Scientist: The target is the IDEAL domain-containing protein from Metabacillus fastidiosus: MSQNFIVMKPFAHQIDCFCPDSIHAELLTINKQDIIKMTNECKFVDNNGWYSLIIINDESSFYIANEDLDMYVKQEKIISVLDIELKINYLKFSINQSLDKHDKVSFLKFTKELNDLRVFNTILNTM

The starting nanobody, numbered sequentially along its chain, is: QVQLVESGGGLVQPGGSLRLSCAASGFTFRYYTMNWYRQVPGQGLEWVTSISQSGKTYYADSVKGRFTVSRDNPKSTVSLQMNSLKPEDTGVYYCMAYLRGLPGLEHWGQGTQVTVSS

Structure prediction before any mutation:
């Protein structure tokens, strides 16, 4: 099952190359709003675990450790398309609930969080 | 089934030029780094050049300035333009497809002979 992620915060990822001279290794800068597509291609590497073939912005493709992807999700550097859609729905519900409870602090918090996600609306509509 | 087929080899005089081509099938070409290696008589395989999926090129010092690698993703081909050829360029040239991030993910062609001789 392929899965897409949206980049929330810029970060760098080291792509290793096992070629002679190591000149194809790259410290890739991954920018906010970049799109990461997971393919169905994966491989198990002894002592390193599962690796998945990903494509960034339909331009760069390489194998990445699933542990690294999981870490980037945990660090809130990337979010799956499904999870950001669920988060938007949760925020809309929570805003309505805070209005019903007259909870001004929660209302301002959730409204700001939803507004911060508006930058991703175009990407989500084109996916 | 993965297949890489090299062509364009032949006999050429020193100072001449050749253009090698490699046609790929059986895998998603645009994801792969494409490479040329050569087998020189009496020596092991020698890396010659690479072109990444984004089009970045890399060359062994012995061929810099003389060789140019390129790729055509819609046609699933990689090409090697070899200029100012020298007798020491003689060998069997192999096309190799490789994905970055893991070792041991390579596909090899059967090779094409290049002979540079008076």
């Amino acid at each position: 099952m392929s899965q897409n992620f949206i980049v929330m915060k810029p970060f760098a990822h080291q792509i290793d190359c096992f070629c002679p001279d190591s000149i194809h290794a790259e410290l890739l800068t991954i920018n906010k709003q970049d799109i990461i597509k997971m393919t169905n291609e994966c491989k198990f590497v002894d002592n390193n675990g599962w690796y998945s073939l990903i494509i960034i912005n339909d331009e760069s493709s390489f194998y990445i450790a699933n542990e690294d992807l999981d870490m980037y999700v945990k660090q809130e550097k990337i979010i799956s398309v499904l999870d950001i859609e669920l988060k938007i729905n949760y925020l809309k519900f929570s805003i309505n609930q805070s209005l019903d409870k007259h909870d001004k602090v929660s209302f301002l918090k959730f409204t700001k969080e939803l507004n911060d996600l508006r930058v991703f609306n175009t990407i989500l509509n084109t996916m | 089934q993965v297949q890489l087929v090299e062509s364009g080899g032949g006999l050429v005089q020193p100072g001449g030029s050749l253009r090698l081509s490699c046609a790929a099938s059986g895998f998603t070409f645009r994801y792969y780094t494409m490479n040329w290696y050569r087998q020189v008589p009496g020596q092991g395989l020698e890396w010659v050049t690479s072109i990444s999926q984004s089009g970045k090129t890399y060359y062994a010092d012995s061929v810099k300035g003389r060789f140019t690698v390129s790729r055509d993703n819609p046609k699933s081909t990689v090409s090697l333009q070899m200029n100012s050829l020298k007798p020491e360029d003689t060998g069997v040239y192999y096309c190799m497809a490789y994905l970055r991030g893991l070792p041991g993910l390579e596909h090899w062609g059967q090779g094409t002979q290049v002979t540079v001789s008076s």

Colleague: All structures and outcomes here are computed predictions, not measurements.

Scientist: Could Y to I at position 98 with P to F at 103, both in CDR3, give the binder a tighter hold?

Colleague: No, the predicted hold is looser. The binder's Y98 rests against target C17, and its P103 against target F18. The mutant cannot be placed reliably, and either mutation could be responsible.

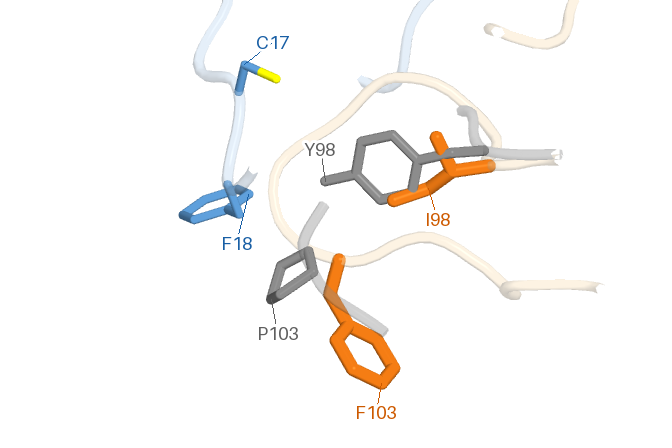
Y to I at 98 and P to F at 103, overlaid on the earlier pose, with old side chains gray, new ones orange and target C17 and F18 blue. The close-ups each come from a single predicted structure, whose polar contacts are dashed; the text counts only contacts that most of the models share.

Scientist: Should R to I at position 100 in CDR3 be avoided?

Colleague: Yes, predicted binding drops. The arginine touches target I15, forms a salt bridge with E26 and hydrogen-bonds to the backbone of H24, while its own backbone pairs with that of target Y63. The mutant's pose is uncertain, but isoleucine lacks a charged, hydrogen-bonding tip, which probably matters.

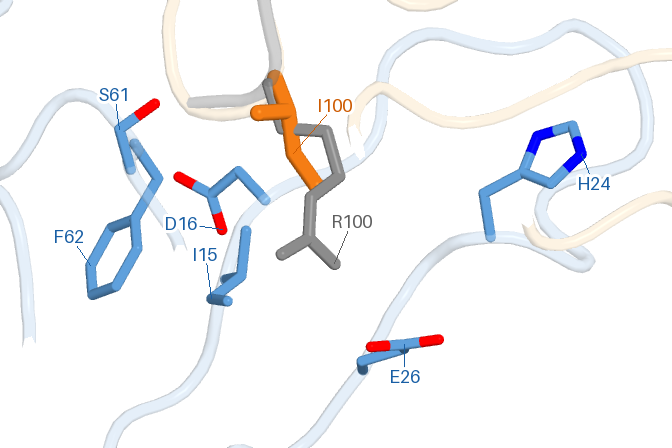
R to I at 100, with target I15, H24 and E26.

Scientist: Does P to I at position 103, on its own, weaken or strengthen the association?

Colleague: It weakens the modelled association, leaving no dependable pose. Isoleucine is hydrophobic too, so proline's compact ring or its restraint on the loop may be what suits target F18.

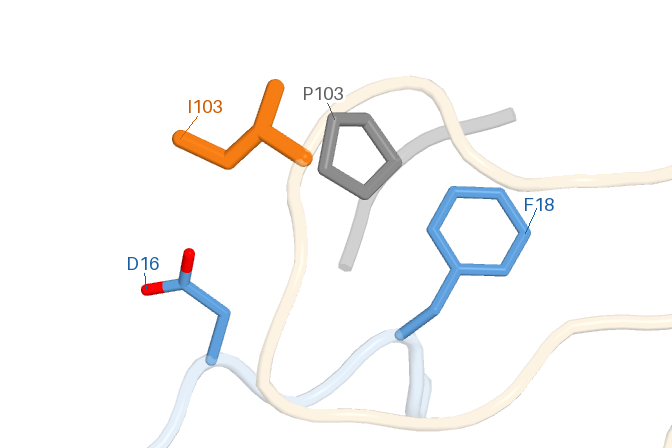
P to I at 103, with target D16 and F18.

Scientist: How would Y to Q at position 58, L to I at 99, L to T at 102 and P to L at 103 change the interaction?

Colleague: They are predicted to weaken it. In CDR2, Y58 lies against target I23 and H24. In CDR3, L99 meets target L53 and Y63, L102 sits among target K43, V45, Y51 and Y63, and P103 meets target F18. Disturbing that much packing is a plausible cause, but the mutant's placement is unclear and no mutation can be singled out.

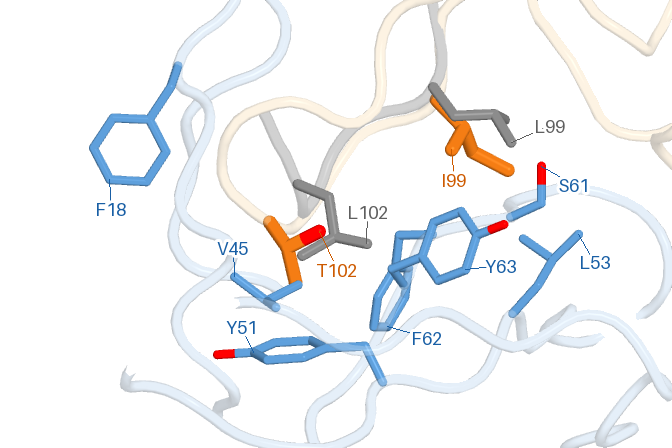
L to T at 102 and L to I at 99, with target V45, Y51, L53 and Y63.

Scientist: Does Q to L at position 53 in CDR2 favour binding or disfavour it?

Colleague: It favours predicted binding, and this becomes the best design so far. Glutamine hydrogen-bonds to the backbone of target S61, whereas leucine packs against that residue. Nonpolar contact with this strand may be worth more than a hydrogen bond that water could also supply.

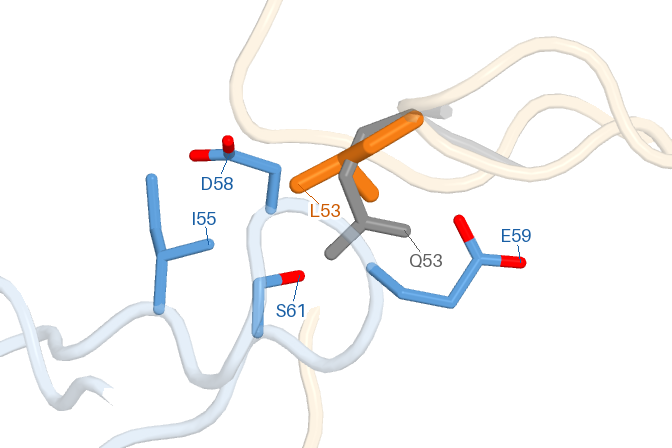
Q to L at 53, the old binder overlaid on the new pose, with target I55, E59 and S61.

Scientist: How would L to R at position 53 then change the binder's engagement?

Colleague: It greatly weakens predicted engagement, and the binder has no clear placement. A long, charged side chain seems a poor substitute for leucine against target S61.

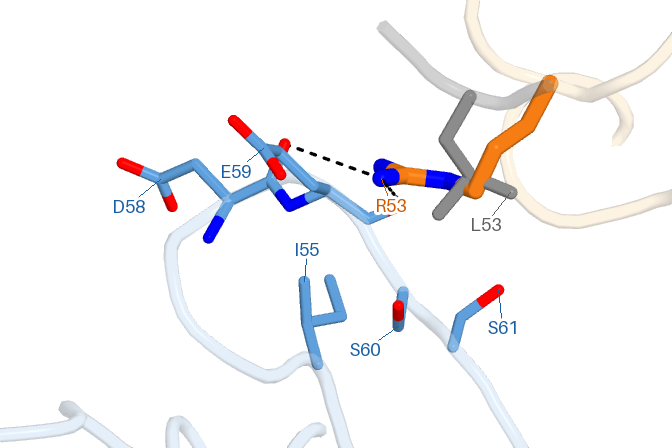
L to R at 53, with target D58, E59 and S61.

Scientist: Keeping the leucine, could P to D at position 103 give a tighter hold?

Colleague: No, a far looser hold is expected. The new contacts are uncertain, but a carboxylate is probably ill suited to the aromatic ring of target F18, and proline's rigidity is gone.

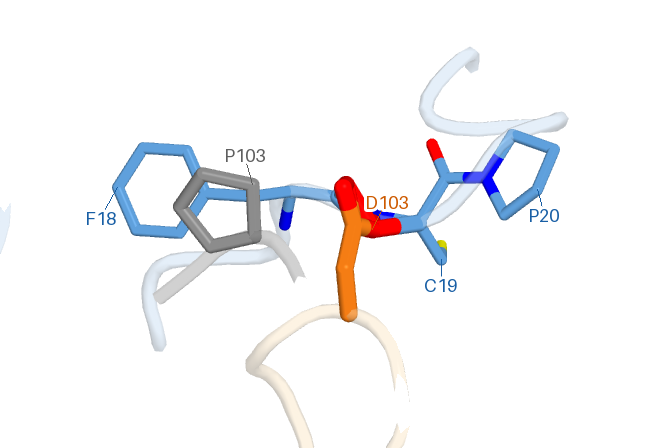
P to D at 103, with target F18, C19 and P20.

Scientist: Should the combination of T to K at position 28, S to L at 52, L to Y at 53 and P to L at 103 be avoided?

Colleague: Yes, computed binding drops sharply. In the best design so far, T28 in CDR1 hydrogen-bonds to target E41, and S52 in CDR2 to target E59. The binder's L53 and P103 touch target S61 and F18, respectively. Leucine cannot replace serine's hydroxyl, but with simultaneous mutations and no trustworthy pose, the cause stays open.

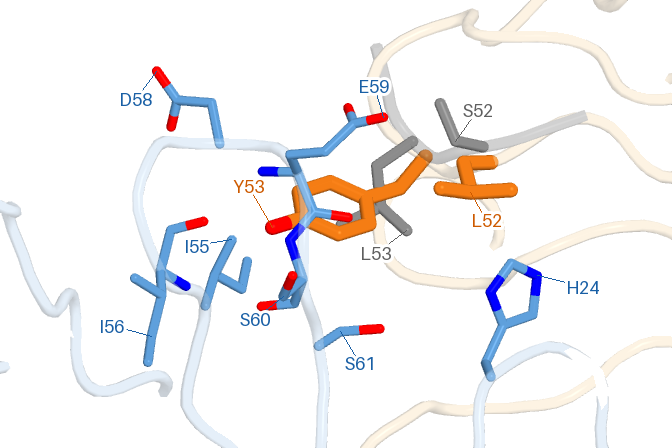
L to Y at 53 and S to L at 52, overlaid on the earlier pose, with target E59, S60 and S61.

Scientist: Does Y to H at position 31 in CDR1 weaken or strengthen the association?

Colleague: It weakens it greatly in the prediction. Tyrosine spreads across target T39, E41, L53 and I55, and its backbone hydrogen-bonds to target S61. The mutant's pose is unresolved, but the smaller, more polar histidine presumably covers this patch less well.

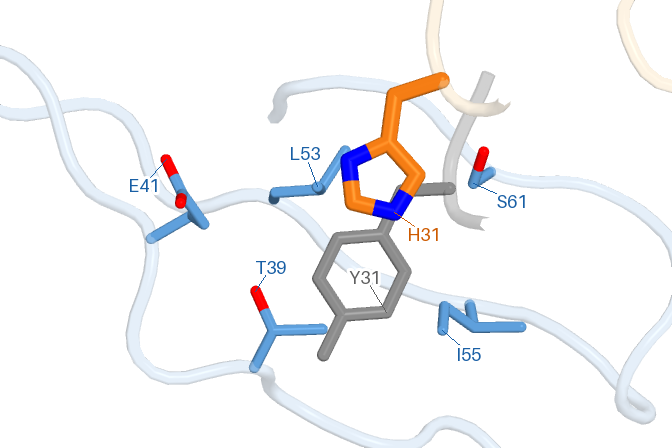
Y to H at 31, with target T39, E41, L53, I55 and S61.

Scientist: How would R to V at position 100 change the interaction?

Colleague: It is predicted to weaken it severely, with no reliable pose. Here arginine lies along target I15 and H24 and bonds to the backbones of target H24 and Y63. As with isoleucine, a short, branched side chain probably lacks the necessary reach and polarity.

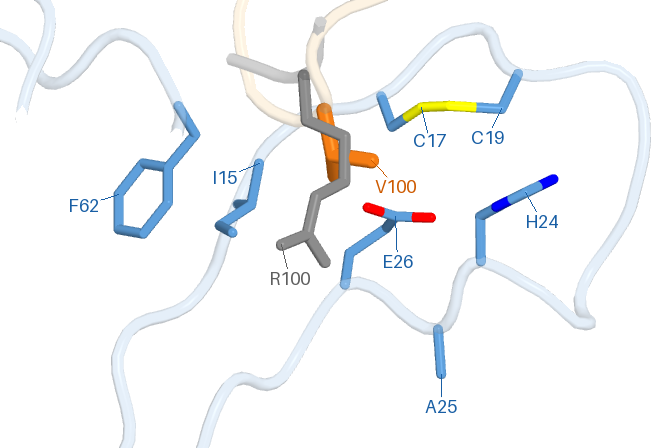
R to V at 100, with target I15, H24 and E26.

Scientist: Does P to W at position 103 favour binding or disfavour it?

Colleague: It strongly disfavours modelled binding. Tryptophan could in principle stack on target F18, but no convincing arrangement emerges. Branched, charged and aromatic replacements all fare worse, suggesting that proline's shape is what counts.

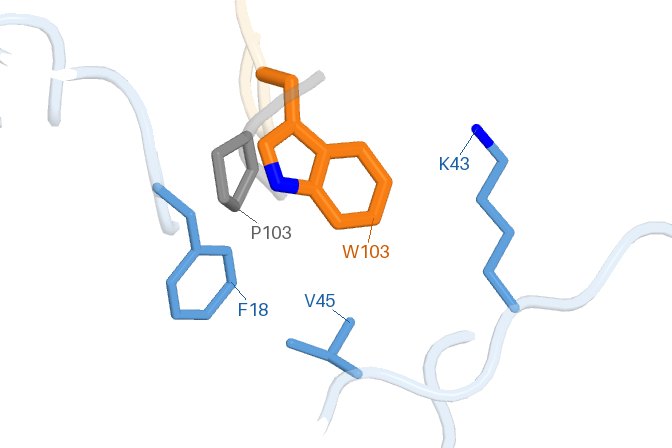
P to W at 103, with target F18, K43 and V45.

Scientist: How would G to M at position 101 in CDR3 change engagement?

Colleague: Predicted engagement becomes much weaker. Glycine makes a backbone-to-backbone hydrogen bond with target D16. Methionine's placement is uncertain, but adding a side chain may crowd that close approach or alter the loop's turn.

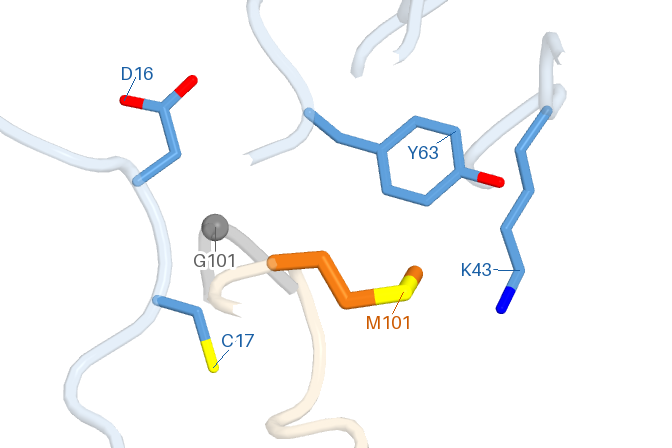
G to M at 101, with target D16, C17, K43 and Y63.

Scientist: Could Y to K at position 58 with Y to L at 98 give a tighter hold?

Colleague: Yes, a far tighter predicted hold, and both are carried forward. By now the binder's Y58 only grazes target E59, and lysine makes no lasting contact. Leucine at 98 keeps tyrosine's packing against target C17, C19 and H24 but loses its hydrogen bond to H24, which bonds to binder N35 instead. The smaller residue may let that target loop settle better, though neither mutation is tested alone.

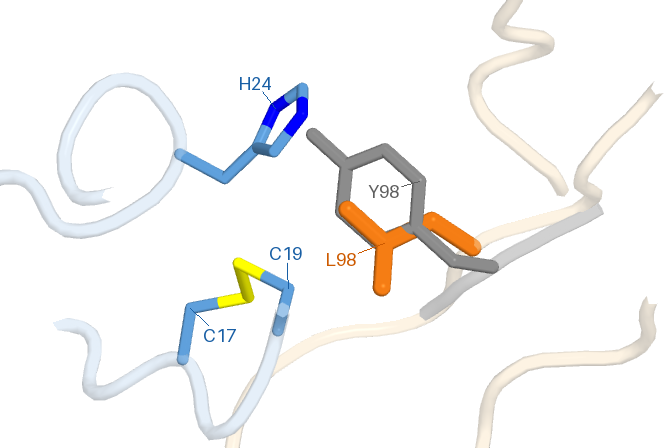
Y to L at 98, with target C17, C19 and H24.

Scientist: Should R to S at position 30 with L to I at 102 be avoided?

Colleague: Not necessarily; the pair is about neutral in the prediction, so the best design so far stays. Neither residue at CDR1 position 30 steadily touches the target. Isoleucine, similar in size and chemistry to leucine, meets the same target residues: K43, V45, Y51 and Y63.

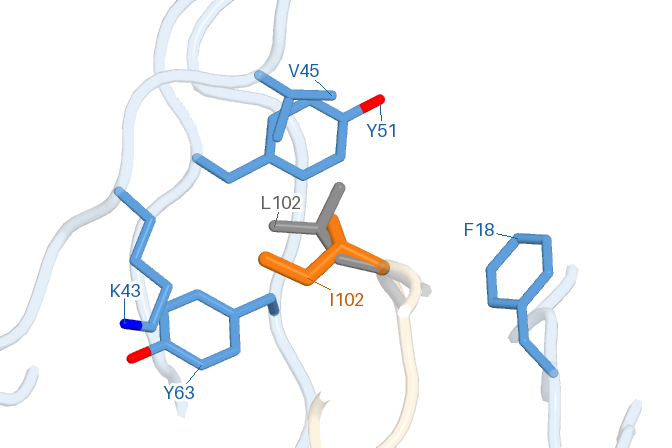
L to I at 102, with target K43, V45, Y51 and Y63.

Scientist: Do R to S at position 30 and L to I at 102, joined by T to D at 33 and L to G at 105, weaken or strengthen the association?

Colleague: They strengthen the computed association, and all four are kept. Position 33 in CDR1 has no steady contact before or after, while glycine at 105 in CDR3 gives up packing against target K43 and Y63. Binder L53 gains contact with target S60, but hydrogen bonds vanish from binder N35 to target H24 and from binder S52 and S54 to target E59. Since the first pair is neutral alone, the gain probably involves 33 or 105, but the contacts don't explain it.

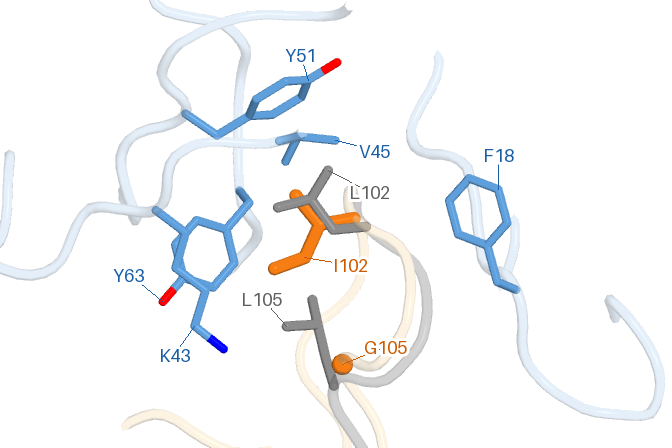
L to I at 102 and L to G at 105, with target K43, V45, Y51 and Y63.

Scientist: How would D to T at position 33, L to Q at 53, L to Y at 98 and I to L at 102 change the interaction?

Colleague: Restoring these starting residues is expected to weaken it greatly. Glutamine at 53 trades packing along target E59, S60 and S61 for a hydrogen bond to the E59 backbone. Threonine at 33 just brushes target H24, tyrosine at 98 still meets target C17 and H24, and leucine at 102 misses target V45.

Elsewhere, the binder's framework Y37 swaps hydrogen bonds to target D21 and H24 for contact with P20, its R100 loses target C17, and its N35 regains target H24. The result fits the earlier preference for leucine at 53, but doesn't isolate it.

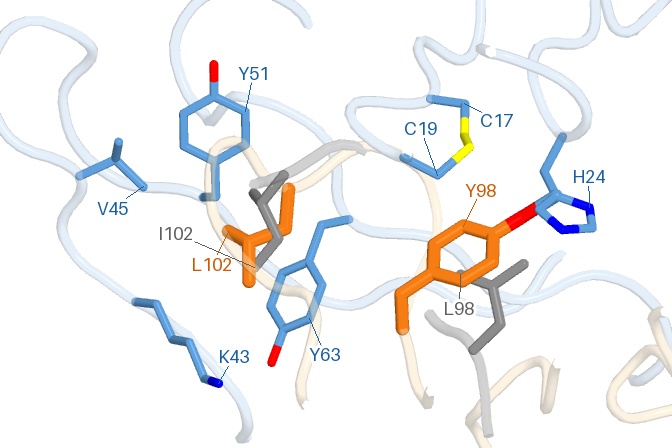
I to L at 102 and L to Y at 98, with target C17, H24, V45 and Y63.

Scientist: Which design is best overall?

Colleague: The one carrying S30, D33, L53, K58, L98, I102 and G105. It is predicted to bind far better than the start, with moderate confidence in its interface: QVQLVESGGGLVQPGGSLRLSCAASGFTFSYYDMNWYRQVPGQGLEWVTSISLSGKTKYADSVKGRFTVSRDNPKSTVSLQMNSLKPEDTGVYYCMALLRGIPGGEHWGQGTQVTVSS

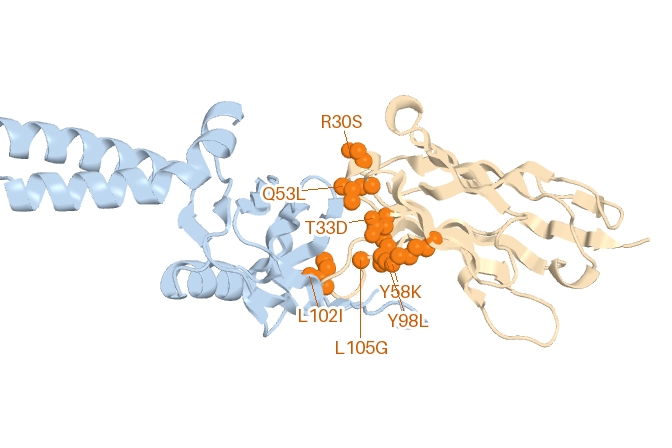
The final complex, target pale blue and binder pale orange, with side chains that differ from the start as orange spheres.

Scientist: What does this target want from a binder?

Colleague: The predictions favour a CDR3 with arginine at 100 reaching target H24 and E26, glycine at 101 beside target D16, and proline at 103 on target F18. Around these they favour aliphatic side chains: leucine at 98 against target C17 and H24, leucine at 99 against target L53 and Y63, and isoleucine or leucine at 102 by target V45 and Y51.

Outside CDR3, they favour tyrosine at 31 and leucine at 53 against the target's strands, while framework Y37, L45, W47 and W108, never varied here, meet the target loop from P20 to H24. They argue against replacing binder R100, G101 or P103, against histidine at 31, and against arginine or glutamine at 53.